Engineer: The starting design is an antibody Fv against a DUF6894 domain-containing protein from Nitrobacteraceae.

Target: MPRYYFHILNGKMLIDDVGVEVADTEAAKLEAVKYAGNVLTSEHPTDMWKGIPWELKVTDGPSPKEGRTLLTLTLTAEINPT

Starting design: VH: QVQLQESGAEVMKPGASVKISCKATGYTSDYSYMEWVKQRPGHGLEWIGEIVPYFGSTYYNEKFKGKATFTADTSSNTAYMQLSSLTSEDSAVYYCARSYNGDVYWGQGTTLTVSS VL: DIELTQSPATLSVTPGDSVSLSCRASQSVGLILHWYQQKSHESPRLLIKYADDLASGIPSRFSGSGSGTDFTLSINSVETEDFGMYFCQQSYGFTSTFGGGTKLEIK

How does it sit?

Analyst: The structures and binding effects here are all computed, not measured, and may be mistaken. HC and LC mark the binder's heavy and light chains, each numbered sequentially; unmarked residues are the target's.

HC CDR1 lies along the helix bearing Y35, N38 and S42, with HC CDR3 at the neighboring E43 and H44. HC CDR2 and LC CDR3 cover the loop from G11 to V20, where K12 forms salt bridges with HC E35 and HC E50. LC CDR2 faces D47, K50 and I52. Each trial is compared with the parent, the best design so far.

Engineer: What happens to binding if we go with HC Y100E and LC Y92N?

Analyst: Predicted binding gets much weaker. HC Y100 rests against H44, while LC Y92 only grazes G11 and M13. The variant has no reliable pose, so its contacts are unknown. A new acid near E43 may be repelled, but neither change is isolated.

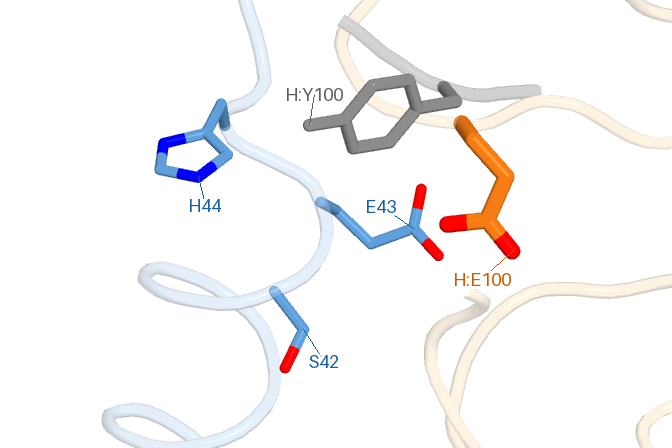
HC Y100E near target S42, E43 and H44, with the old side chain gray, the new one orange and target residues blue. These views use one predicted model apiece and draw its polar contacts as dashes; only those that persist from model to model count as bonds in the text.

Engineer: Weaker or stronger: the binder with LC Y50S?

Analyst: Much stronger, the prediction says. In CDR2, the tyrosine lies against D47 and I52. Serine instead hydrogen-bonds to D47 and, through its backbone, to K50, so a small polar residue seems to suit this charged patch. Several HC contacts rearrange too. This becomes the parent.

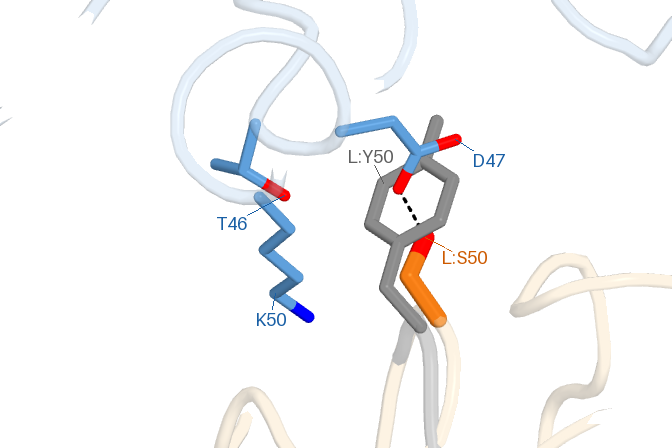
LC Y50S near T46, D47 and K50, with the old binder laid onto the new pose.

Engineer: Does combining HC S32G and LC G30D sacrifice binding strength?

Analyst: No, predicted strength improves. Both are in CDR1 loops. HC S32 hydrogen-bonds to S42, whereas glycine bonds to E43 through its backbone, perhaps helped by its flexibility. LC D30 touches I52, where glycine has no lasting contact. The credit can't be divided, and both carry forward.

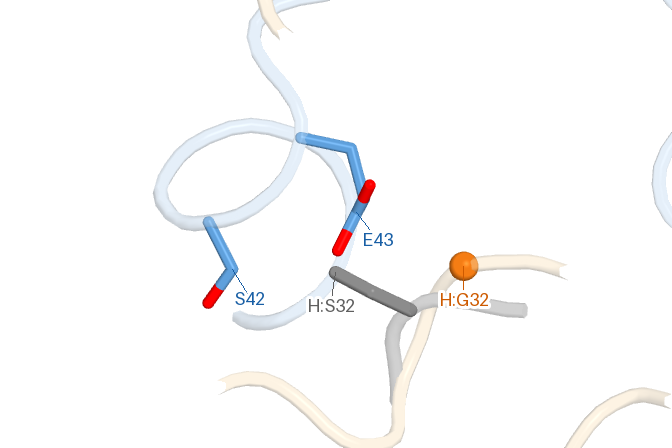
HC S32G beside S42 and E43.

Engineer: True or false: with HC N101Y, the binder no longer binds as well as the parent.

Analyst: True, it is predicted to bind less well. This CDR3 asparagine has a backbone bond to E43 and both packs and hydrogen-bonds with H44. Tyrosine keeps the E43 bond but trades H44 for S42, and some HC CDR1 and CDR2 contacts go. The ring may be too bulky here.

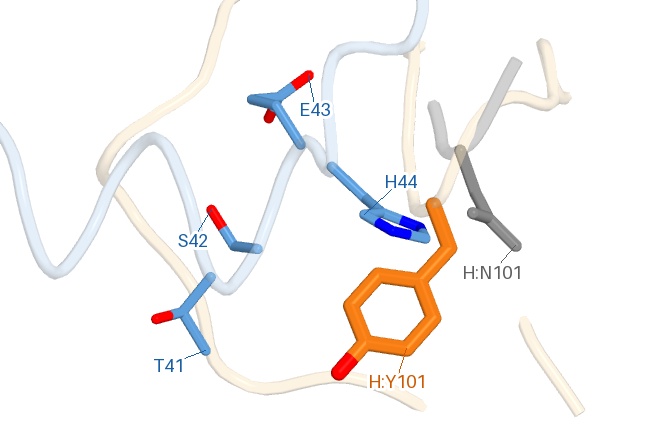
HC N101Y with T41, S42, E43 and H44.

Engineer: Does the HC N101K variant bind more tightly or more loosely than the parent?

Analyst: Neither; it is expected to bind about as well. Lysine keeps the E43 backbone bond and still leans on H44. The hydrogen bond to H44 goes, so it looks dispensable. The parent stays.

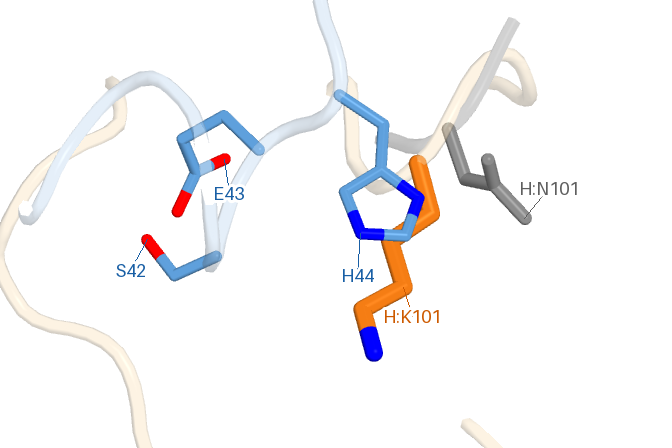
HC N101K with S42, E43 and H44.

Engineer: What happens with HC N101S and LC F94W?

Analyst: Predicted binding is roughly unchanged. Serine reproduces the asparagine's contacts with E43 and H44. In LC CDR3, tryptophan covers M13 and I15 as phenylalanine does and also reaches K65, with no net gain for the pair. Neither is kept.

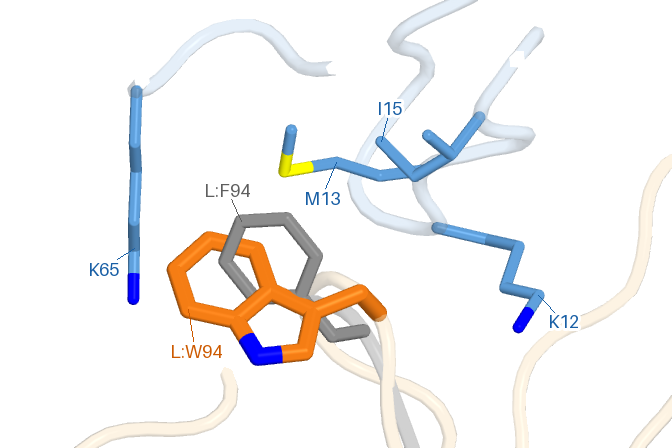
LC F94W with K12, M13, I15 and K65.

Engineer: Weaker or stronger with HC N101L and LC F94Q?

Analyst: Weaker, as modelled. Leucine shifts to T41 and S42, giving up both E43 and H44. Glutamine retains I15 but loses M13, plausibly a poorer match for that greasy surface than a ring. Either could be responsible, though both weaker HC N101 variants lose H44.

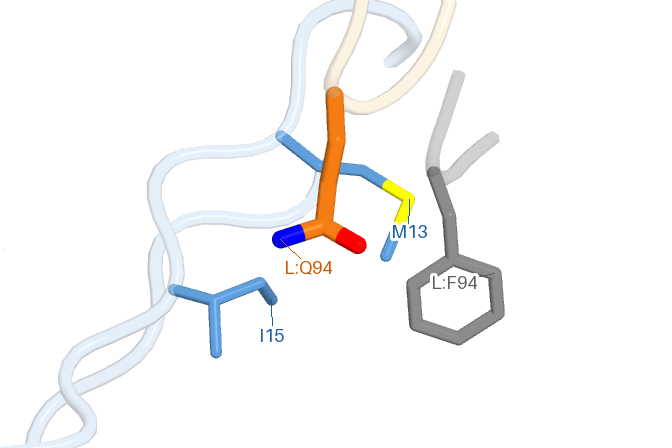
LC F94Q beside M13 and I15.

Engineer: Do HC T58K and HC R98Y together sacrifice strength?

Analyst: Yes, a great deal of predicted strength. In the parent, HC T58 in CDR2 bonds to D17 through its backbone, and HC R98 in CDR3 forms a salt bridge with E43. No dependable pose emerges for the variant, and this trial can't separate the two changes.

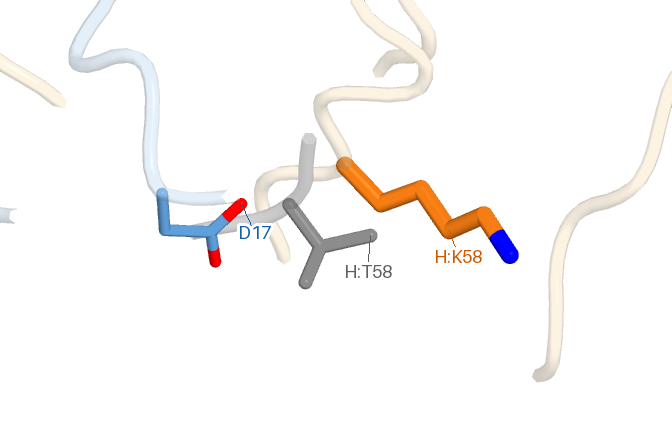
HC T58K beside D17.

Engineer: True or false: with HC R98Y alone, the binder falls short of the parent.

Analyst: True, its predicted binding is far worse, again with no trustworthy pose. This change is therefore damaging by itself, probably because tyrosine can't supply the positive charge that pairs with E43. The effect of HC T58K remains unknown.

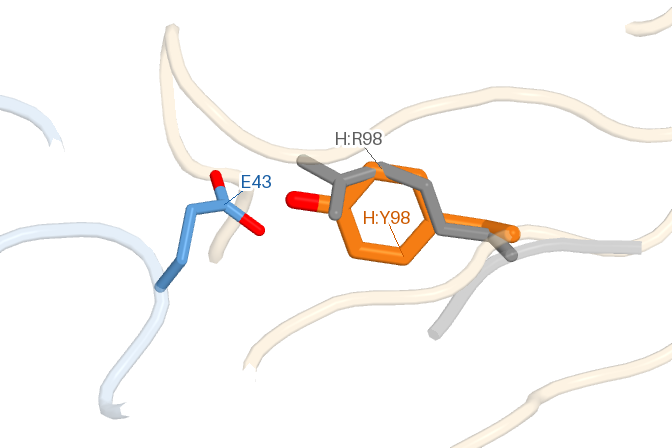
HC R98Y beside E43, with the variant laid onto the earlier design's pose.

Engineer: Is binding tighter or looser with HC Y54H and LC K49R?

Analyst: Looser, by prediction. HC Y54 hydrogen-bonds to E31 and packs against Y35; the shorter histidine holds neither, and neighboring HC F55 loses F6. In the framework, LC K49 only brushes D47 and K50, while arginine gains a salt bridge to D47. The lost contacts may outweigh that bridge.

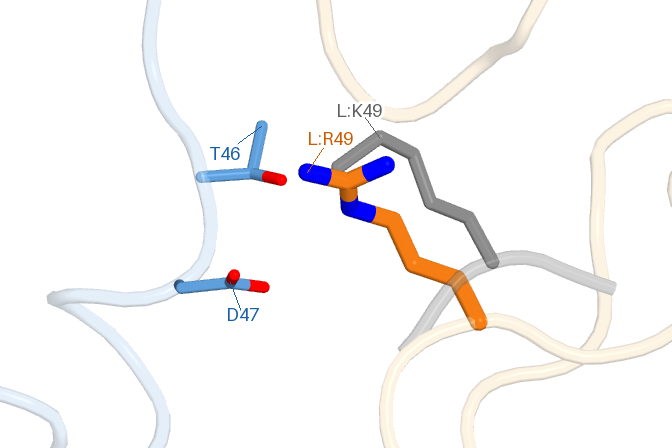
LC K49R near T46 and D47.

Engineer: What happens if we go with HC Y100D and LC D52E?

Analyst: Computed binding gets far weaker. HC Y100 now lies against E43, but aspartate hardly reaches it or S42. LC D52 has a salt bridge to K50 that the longer glutamate loses, despite its identical charge. Both like-charge repulsion at E43 and poor geometry at K50 could contribute.

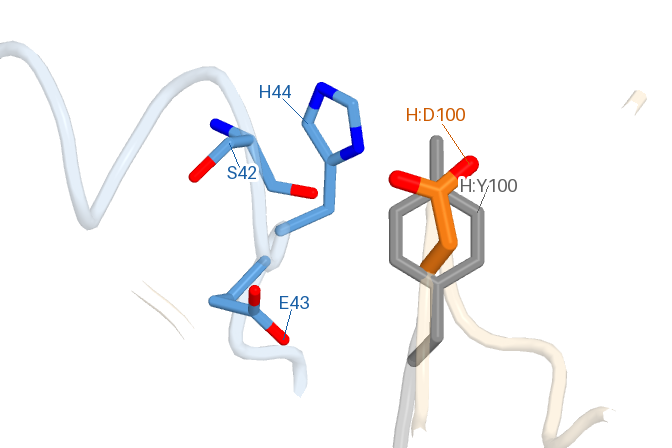
HC Y100D with S42, E43 and H44.

Engineer: Weaker or stronger with HC Y33R and LC D30N?

Analyst: Much weaker in the prediction. Arginine keeps the tyrosine's packing on K12 and L14 and adds a salt bridge and backbone bond to E43, while LC N30 still touches I52. However, HC S29 loses E43, and HC Y31 loses N38 and V39. Arginine may unsettle CDR1 or repel K12, though it isn't tested alone.

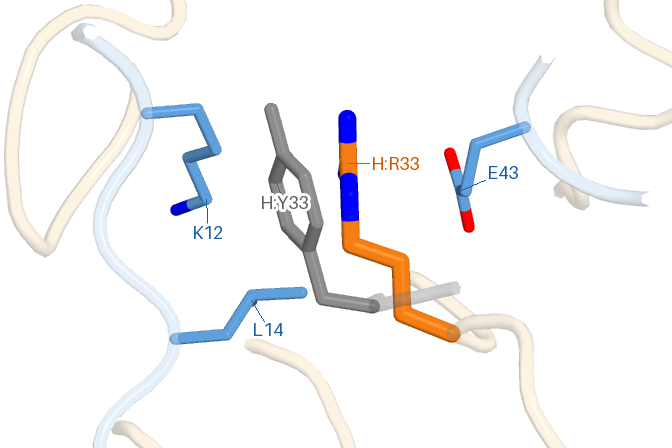
HC Y33R with K12, L14 and E43.

Engineer: Does pairing LC L31F with LC S50L sacrifice strength?

Analyst: Yes, predicted strength drops sharply. LC L31 sits against K50 and I52, but phenylalanine finds no stable contact. LC L50 touches D47, K50 and I52 without either of serine's hydrogen bonds. Extra bulk may crowd this patch at either position.

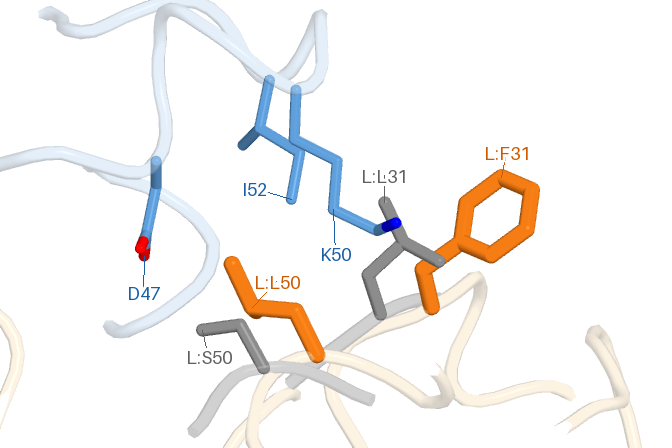
LC S50L and LC L31F with D47, K50 and I52.

Engineer: True or false: with LC D53Y, the binder no longer matches the parent.

Analyst: True, it is expected to bind less well. This CDR2 aspartate lies near the like-charged D47 but forms a salt bridge with K50. Tyrosine only packs against K50, and a few contacts elsewhere disappear. The bridge seems worth more than relief from the repulsion.

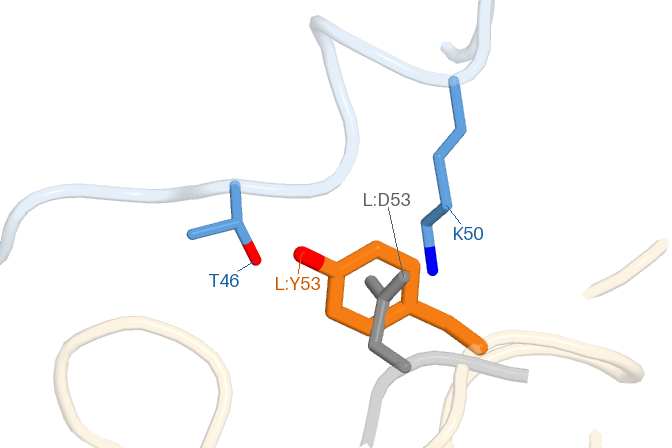
LC D53Y near T46 and K50.

Engineer: Does HC Y33I bind more tightly or more loosely?

Analyst: More loosely, as computed. Isoleucine touches K12 and L14 just as tyrosine does, although HC Y59 loses I15. The contacts don't fully explain the drop; a broad ring may simply fill the space better.

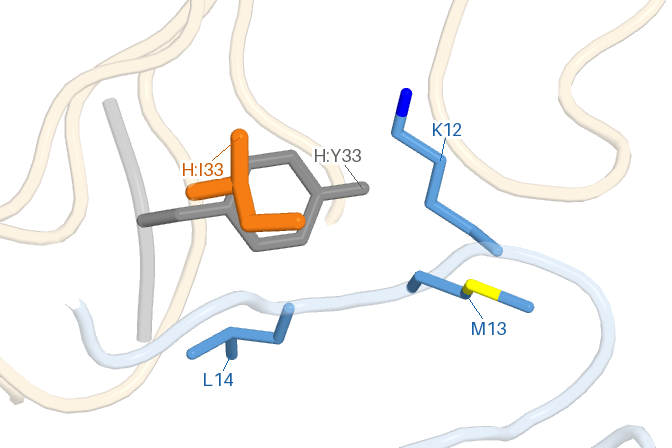
HC Y33I with K12, M13 and L14.

Engineer: What happens with HC Y100I and LC L31I?

Analyst: Predicted binding improves. HC I100 packs against E43, and LC I31 against K50 and I52, exactly the partners of the residues they replace. The contacts don't account for the gain, though the branched side chains may fit more snugly. Both enter the parent, with neither credited alone.

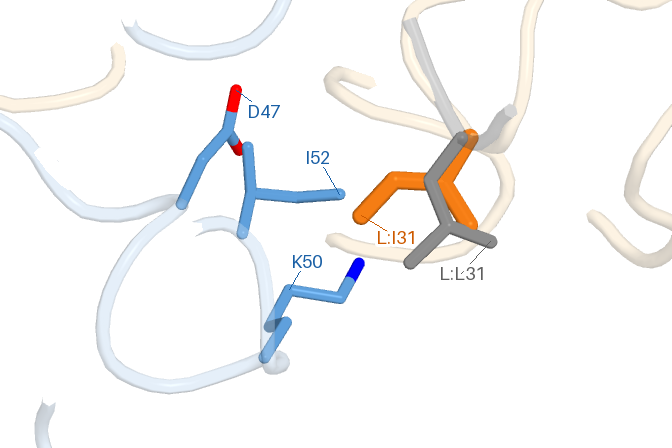
LC L31I with D47, K50 and I52.

Engineer: Weaker or stronger with LC S50Y?

Analyst: Far weaker, according to the prediction. The restored tyrosine returns to D47 and I52 and gives up serine's hydrogen bonds, while LC Y92 and LC G93 lose contacts with G11. This mirrors the earlier gain and supports a small polar residue here. The parent stays.

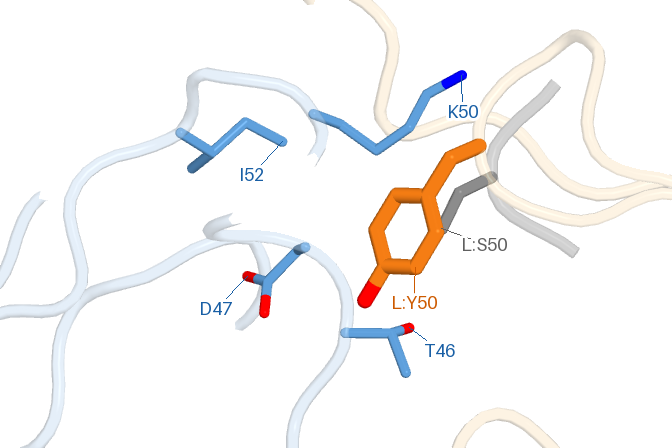
LC S50Y with T46, D47, K50 and I52.

Engineer: Which design comes out best overall?

Analyst: The one carrying HC S32G and Y100I with LC G30D, L31I and Y50S. It is predicted to bind far better than the start, with a confidently modelled interface.

Final design: VH: QVQLQESGAEVMKPGASVKISCKATGYTSDYGYMEWVKQRPGHGLEWIGEIVPYFGSTYYNEKFKGKATFTADTSSNTAYMQLSSLTSEDSAVYYCARSINGDVYWGQGTTLTVSS VL: DIELTQSPATLSVTPGDSVSLSCRASQSVDIILHWYQQKSHESPRLLIKSADDLASGIPSRFSGSGSGTDFTLSINSVETEDFGMYFCQQSYGFTSTFGGGTKLEIK

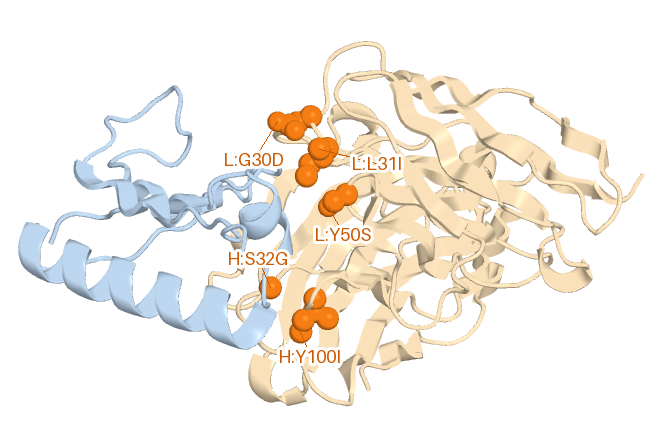
The whole final complex, with the target pale blue, the binder pale orange and side chains that differ from the start as orange spheres.

Engineer: What does this target want from a binder?

Analyst: Around D47 and K50, the predictions favor a small hydrogen-bonding serine at LC 50, the best-supported gain, and aspartates at LC 52 and 53 to pair with K50. Isoleucine at LC 31 fits against K50 and I52.

At E43, they favor the positive charge of HC R98, with glycine at HC 32 and isoleucine at HC 100, though those two each arrive with another change. HC 101 accepts polar residues that keep both the E43 backbone bond and contact with H44.

Elsewhere, they favor aromatic rings: HC Y33 on K12 and L14 and, from paired changes only, HC Y54 on Y35 and phenylalanine or tryptophan at LC 94 on M13 and I15. HC Y31, HC F55 and the HC E50 bridge to K12 also carry the modelled interface but are never varied.

The predictions argue against bulk at LC 50, tyrosine at HC 98, HC 101 or LC 53 and, less certainly, acids at HC 100. A new salt bridge is no assurance of better predicted binding when neighboring contacts are lost.